# Mutating a nanobody against a peptidase dimerization domain-containing protein

The target was a peptidase dimerization domain-containing protein from Gammaproteobacteria.

Target sequence: LAIGVVTAINGASRGIIELTGKAGHAGTTPMDLRRDALAAAAEIILAVERRARAEPELVATVGHIETPGGAGNTVPGKVQMTLDLRSP

Starting nanobody, numbered sequentially along the chain: QVQLVESGGGLVQAGDSLTLSCAASGRTSGILITGWFRQHPGKEREFVASIFWILGSTYYADSVKGRFTISRDDVKNMVYLQMNSLKPEDTAVYYCAALAIELSGGIWELYLYWGQGTQVTVSS

Structure prediction before any mutation:
Amino acid sequence: LAIGVVTAINGASRGIIELTGKAGHAGTTPMDLRRDALAAAAEIILAVERRARAEPELVATVGHIETPGGAGNTVPGKVQMTLDLRSP
Amino acid sequence: QVQLVESGGGLVQAGDSLTLSCAASGRTSGILITGWFRQHPGKEREFVASIFWILGSTYYADSVKGRFTISRDDVKNMVYLQMNSLKPEDTAVYYCAALAIELSGGIWELYLYWGQGTQVTVSS
Repeated sequence: LAIGVVTAINGASRGIIELTGKAGHAGTTPMDLRRDALAAAAEIILAVERRARAEPELVATVGHIETPGGAGNTVPGKVQMTLDLRSP
Repeated sequence: QVQLVESGGGLVQAGDSLTLSCAASGRTSGILITGWFRQHPGKEREFVASIFWILGSTYYADSVKGRFTISRDDVKNMVYLQMNSLKPEDTAVYYCAALAIELSGGIWELYLYWGQGTQVTVSS
């Protein structure tokens, strides 16, 4: 997919979320033209946190995140992270 | 469960505009992301646009950027796709989709929900 949403494993409590954006040079990609996969991942992380804190029977963890091929001067075009959903 | 219903499709001429709507109902509190996909005849569904729940960030496929705009109305639980400068290659069935956290059978899981689709046809 061309956007920072990669399909989660449907029906899975423990899985890998892949996000696909568009890599770019950090110094030359205007903010309004960015497709930053890591910024998108952060929004998912916060949404998951908010949902779990509002639900006493849900604990949710992003235990691992990486930017394959990433560099400090690069807008990330791909993120992989794990999501673990369970009841306490 | 989440139910998604698309509307607003139809037959238009190249250069015209259309607005698609997606109504979400049911257990919408678990929705993380809502978006639009499209399926051209004989091809697989492809991503069009998405909007994230927390900050409202939007993302677009290269083929539609600058012409399509995704937006949402949190009060009405609606997501919209404004399609401007339509081209014959935009002809497709357009699907609303939502990624949500759901409790099903005692197990917390991620689900990707789909609407039934709405046809958009752009004649030259």

All structures and mutation effects were computational predictions rather than measurements.

## The target helix and neighbouring strands

The first step, p.Ile33Val in CDR1, ranked better and became the reference. Ile33 had rested against Ile44 of the target helix, which the shorter valine only grazed. The binder's Ser29 and Ile31 backbones gained hydrogen bonds to target Arg51, so trimming the side chain may have let the loop settle.

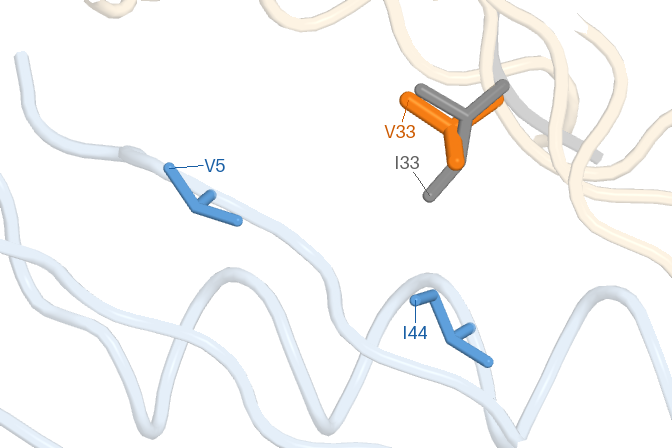
The p.Ile33Val site, with the old side chain gray, the new one orange, and target Val5 and Ile44 blue. The close-ups each come from a single predicted structure, whose polar contacts are dashed; a bond that most other predictions lack is treated as absent in the text.

Pairing p.Leu32His in CDR1 with p.Leu110Tyr in CDR3 brought a large predicted loss. Leu32 had covered target Ala47 and Val48, while Leu110 lay against target Ala8, Ile17 and Leu83. The variant could not be placed reliably. Polar rings probably suited these aliphatic patches poorly, though neither mutation could be blamed individually.

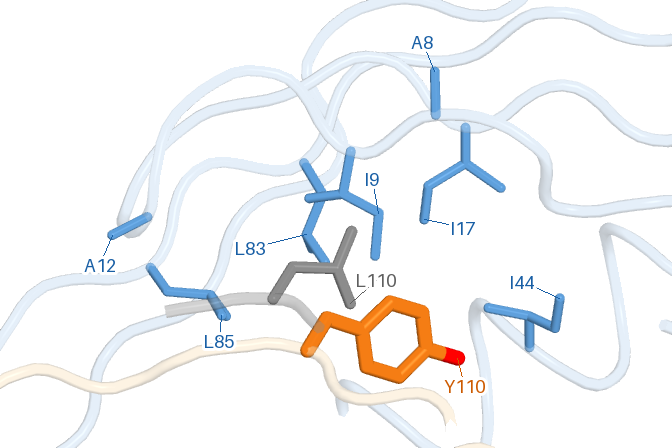
The p.Leu110Tyr site among target Ala8, Ala12, Ile17 and Leu83.

With p.Ser29Asp in CDR1, predicted affinity was essentially unchanged, and serine stayed. A salt bridge to target Arg51 replaced a backbone hydrogen bond. Losses nearby may have offset it: binder Ile31 no longer bonded to that arginine, and binder Trp53 left target Ala47 and Arg50.

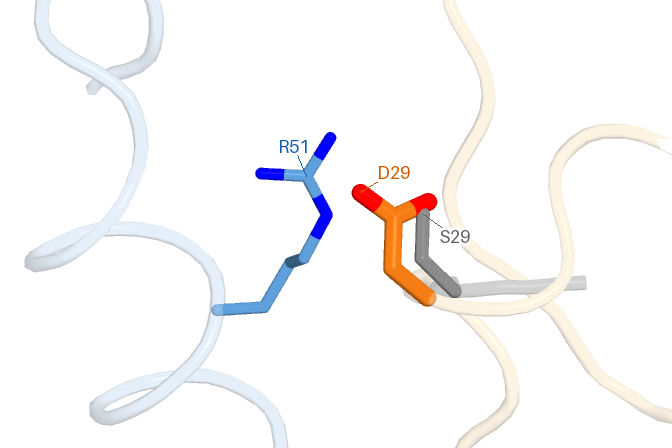
The p.Ser29Asp site beside target Arg51.

In CDR2, p.Phe52Trp ranked far worse. Tryptophan kept the contacts with target Ala40, Glu43 and Ile44 but exchanged Ile3 and Leu19 for Val6. Binder Ile31, Leu32 and Trp53 each lost an interaction with the helix, suggesting that the larger ring disturbed the surrounding fit.

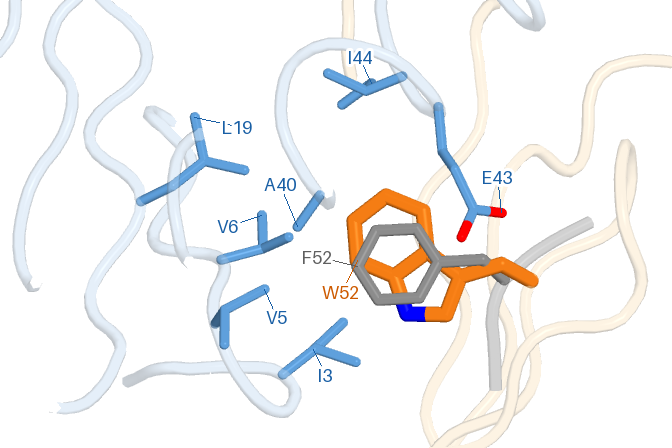
The p.Phe52Trp site with target Val6, Leu19, Ala40, Glu43 and Ile44.

The CDR1 mutation p.Gly30Phe was predicted to stabilize the complex and was carried forward. Glycine had scarcely reached target Arg51, whereas the ring lay against it. Aromatic faces pair well with arginine, which may have outweighed losing the backbone hydrogen bonds from binder Ser29 and Ile31 and the contact between binder Phe52 and target Leu19.

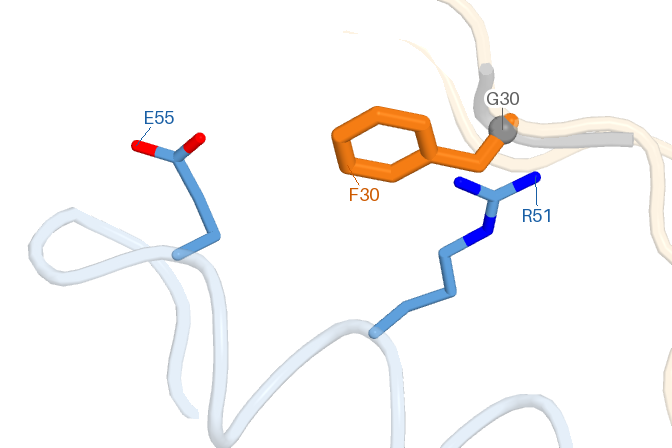
The p.Gly30Phe site near target Arg51 and Glu55.

## The target loops and the helix surface

Introducing p.Leu103Arg into CDR3 left the ranking about level, so the reference stood. Leucine had no lasting partner, while arginine formed a salt bridge with target Glu57. If exposed to water, that pair may have barely repaid its desolvation cost.

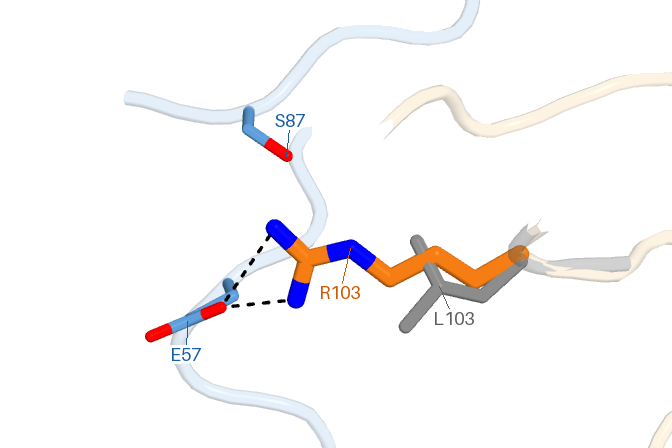
The p.Leu103Arg site with target Glu57 and Ser87.

Further along CDR3, p.Tyr111His was neutral in silico and was not kept. Tyrosine had touched target Asn10 and Gly11, and histidine retained only Gly11. A smaller ring apparently sufficed against this loop.

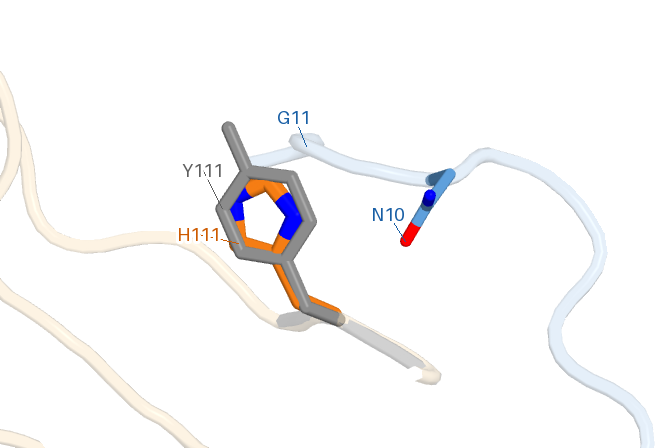
The p.Tyr111His site beside target Asn10 and Gly11.

Predicted affinity was lower with p.Tyr59Asn in CDR2. Tyrosine had spanned target Ile3, Arg35 and Ala40. Asparagine instead met target Leu1 and Ala2, hydrogen bonding to the latter's backbone, while binder Tyr60 lost its backbone bond to target Arg35. The small amide seemed a poor substitute for a broad ring.

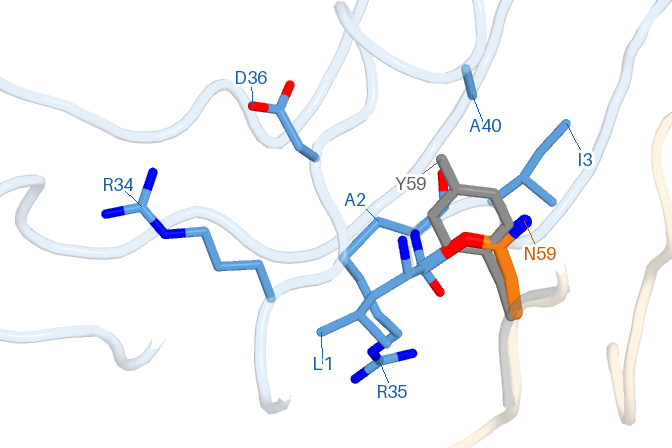
The p.Tyr59Asn site with target Leu1, Ala2, Ile3, Arg35 and Ala40.

Back in CDR1, p.Leu32Val underperformed the reference in silico. Valine still touched target Ala47 but no longer Val48, probably for lack of reach. Binder Ile101 picked up that contact, apparently without compensating.

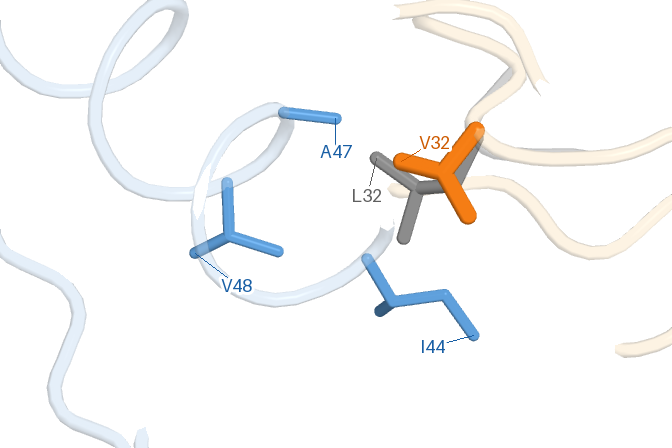
The p.Leu32Val site facing target Ile44, Ala47 and Val48.

The CDR3 mutation p.Glu109Asn gave neither a predicted gain nor a loss and was set aside. Contact with target Gly11 and Ala12 gave way to packing and a hydrogen bond at Ser13, seemingly an even trade.

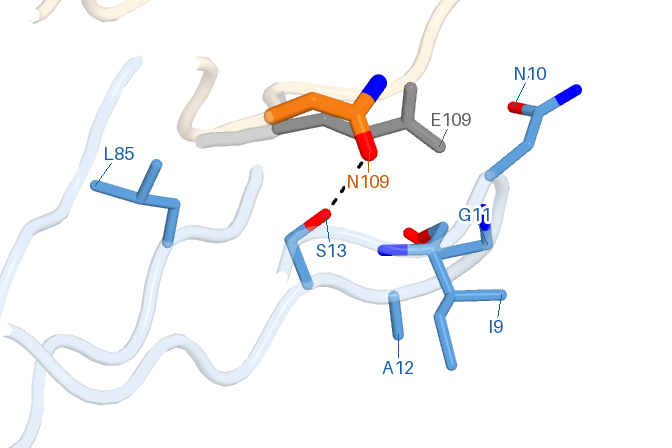
The p.Glu109Asn site along target Gly11, Ala12 and Ser13.

Combining p.Leu32Val with p.Leu55Arg in CDR2 ranked worse. Valine again missed target Val48. Arginine lay against target Glu43 as leucine had, forming no salt bridge despite the opposite charges. Since p.Leu32Val had ranked worse alone, it could have accounted for this result.

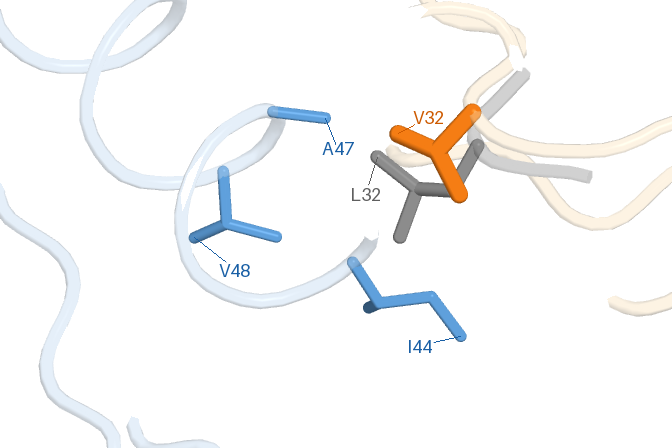
The p.Leu32Val site in the double mutant, with target Ile44, Ala47 and Val48.

## The patches around target Leu85 and Ile3

In CDR3, p.Trp108Leu was predicted to destabilize the complex severely. Tryptophan had contacted target Glu55, Glu57, Leu58 and Leu85, donating a hydrogen bond to the Glu57 backbone while its own backbone bonded to target Ser13. No dependable binding geometry emerged for leucine, plausibly because it lacked the indole's breadth and donor group.

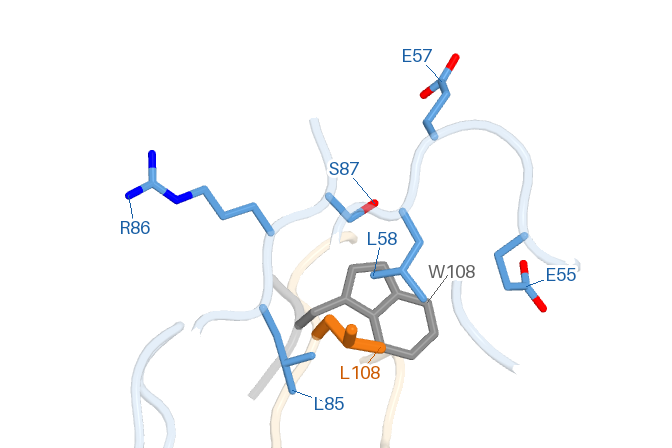
The p.Trp108Leu site among target Glu55, Glu57, Leu58 and Leu85.

Together, p.Ser50Arg in CDR2 and p.Ile101Val in CDR3 gave much lower predicted affinity. Ser50 had just brushed target Ile3, and Ile101 had leaned on target Leu85. The variant's placement was uncertain, so crowding by arginine and lost hydrophobic contact both remained conjectures.

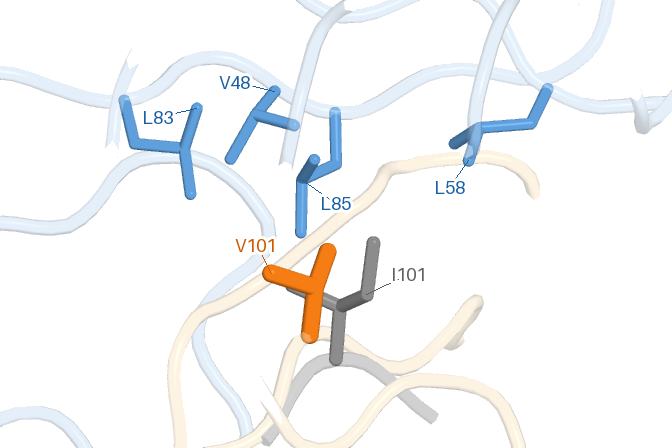
The p.Ile101Val site, with the variant laid onto the earlier design's pose, near target Val48, Leu58, Leu83 and Leu85.

A step joining p.Tyr59Asn with p.Ile101Thr ranked far worse and yielded no trustworthy arrangement. The predicted loss exceeded that of p.Tyr59Asn alone, implicating threonine, at least in this background. Its shorter, polar side chain was probably a poor partner for target Leu85.

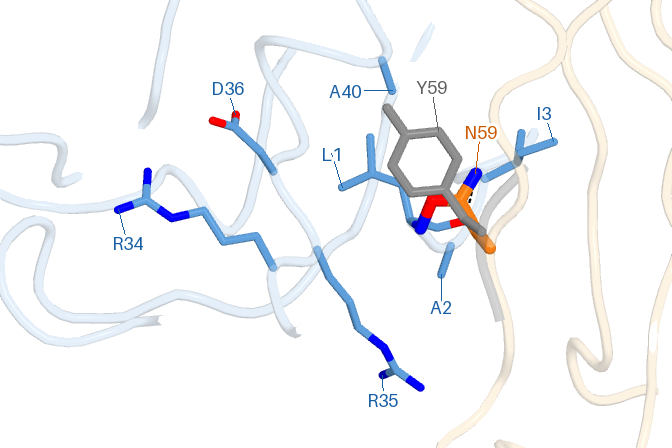
The p.Tyr59Asn site in the double mutant, with target Ile3, Arg35 and Ala40.

## The helix face around target Glu43 and Ala47

The CDR2 mutation p.Phe52Asn produced a predicted loss. Packing against target Ile3, Ala40, Glu43 and Ile44 was replaced by a hydrogen bond to the Glu43 backbone, and binder Leu32 and Trp53 lost helix contacts. Taken with the tryptophan result, this suggested a hydrophobic site sized for phenylalanine.

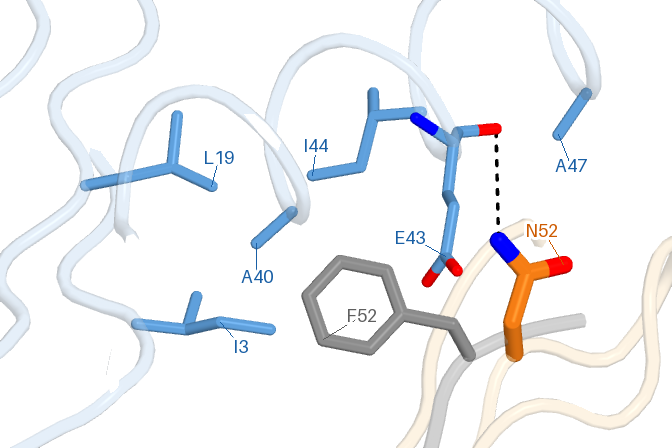
The p.Phe52Asn site with target Ile3, Ala40, Glu43 and Ile44.

In CDR1, p.Leu32Ile underperformed in silico. Like valine, isoleucine kept target Ala47 and lost Val48. Because it matches leucine in volume, shape was the likelier cause: both replacements branch at the beta carbon, whereas leucine carries its bulk farther out.

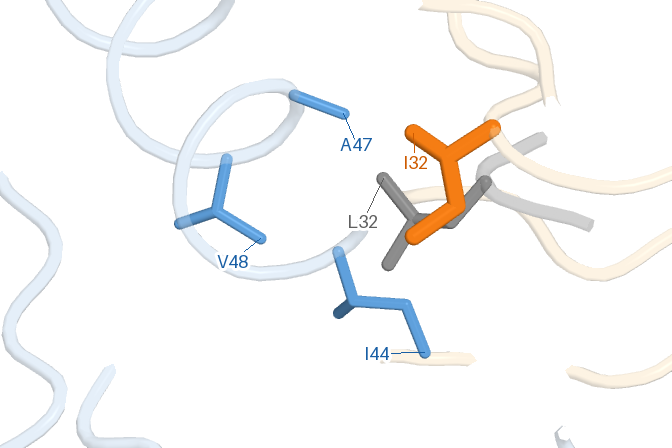
The p.Leu32Ile site facing target Ile44, Ala47 and Val48.

The pair p.Ile54Leu in CDR2 and p.Leu103Arg in CDR3 outperformed the reference in silico, and both were kept. Leu54 retained target Glu43, Leu46 and Ala47 but released Arg50, while Arg103 again formed a salt bridge with target Glu57. Binder Gly56 gained a backbone hydrogen bond to target Glu43, hinting that CDR2 had settled closer. Since p.Leu103Arg alone had been neutral, the gain probably required p.Ile54Leu, either by itself or in concert with the arginine.

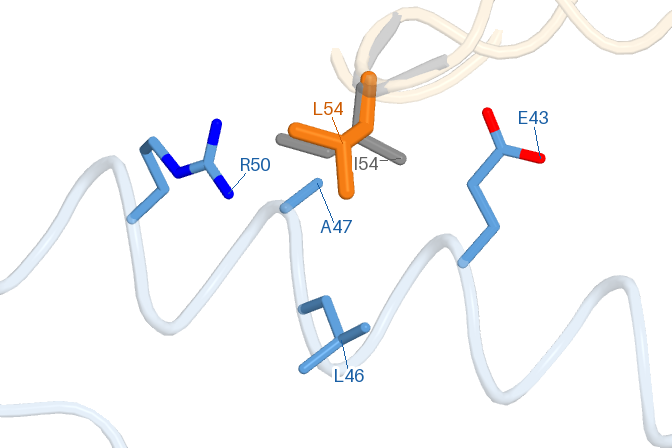
The p.Ile54Leu site against target Glu43, Leu46, Ala47 and Arg50.

## The whole interface

The best design carried p.Gly30Phe, p.Ile33Val, p.Ile54Leu and p.Leu103Arg. It ranked far better than the start, and its interface was predicted with confidence.

Final nanobody: QVQLVESGGGLVQAGDSLTLSCAASGRTSFILVTGWFRQHPGKEREFVASIFWLLGSTYYADSVKGRFTISRDDVKNMVYLQMNSLKPEDTAVYYCAALAIERSGGIWELYLYWGQGTQVTVSS

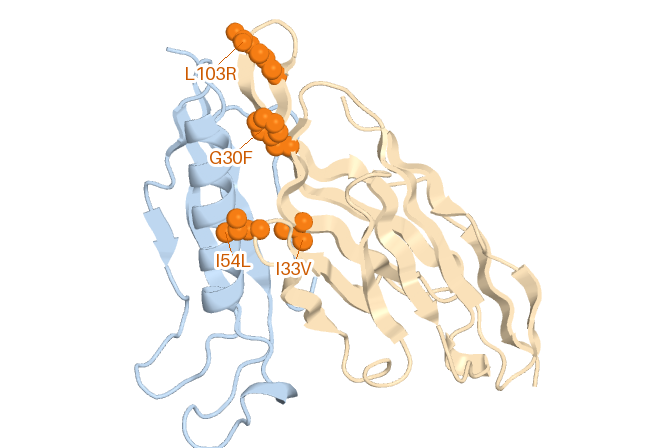
The whole final complex, with the target pale blue, the binder pale orange, and side chains that differ from the start as orange spheres.

Along the target helix, the predictions favored closely fitted hydrophobic side chains on the binder: a ring at position 30 against target Arg51, leucine at 32, a compact valine at 33 and phenylalanine at 52. Leucine at 54 was favored alongside arginine at 103, with CDR2 hydrogen bonds surrounding target Glu43. On the target's loops and strands, they favored the broad rings of binder Tyr59 and Trp108 and, on evidence from paired mutations only, aliphatic Ile101 and Leu110.

They disfavored beta branching at binder position 32, a larger ring or small amide at 52, smaller replacements at 59 and 108, and probably polarity at 101. New salt bridges or hydrogen bonds at 29, 103 or 109 offered no predicted gain on their own.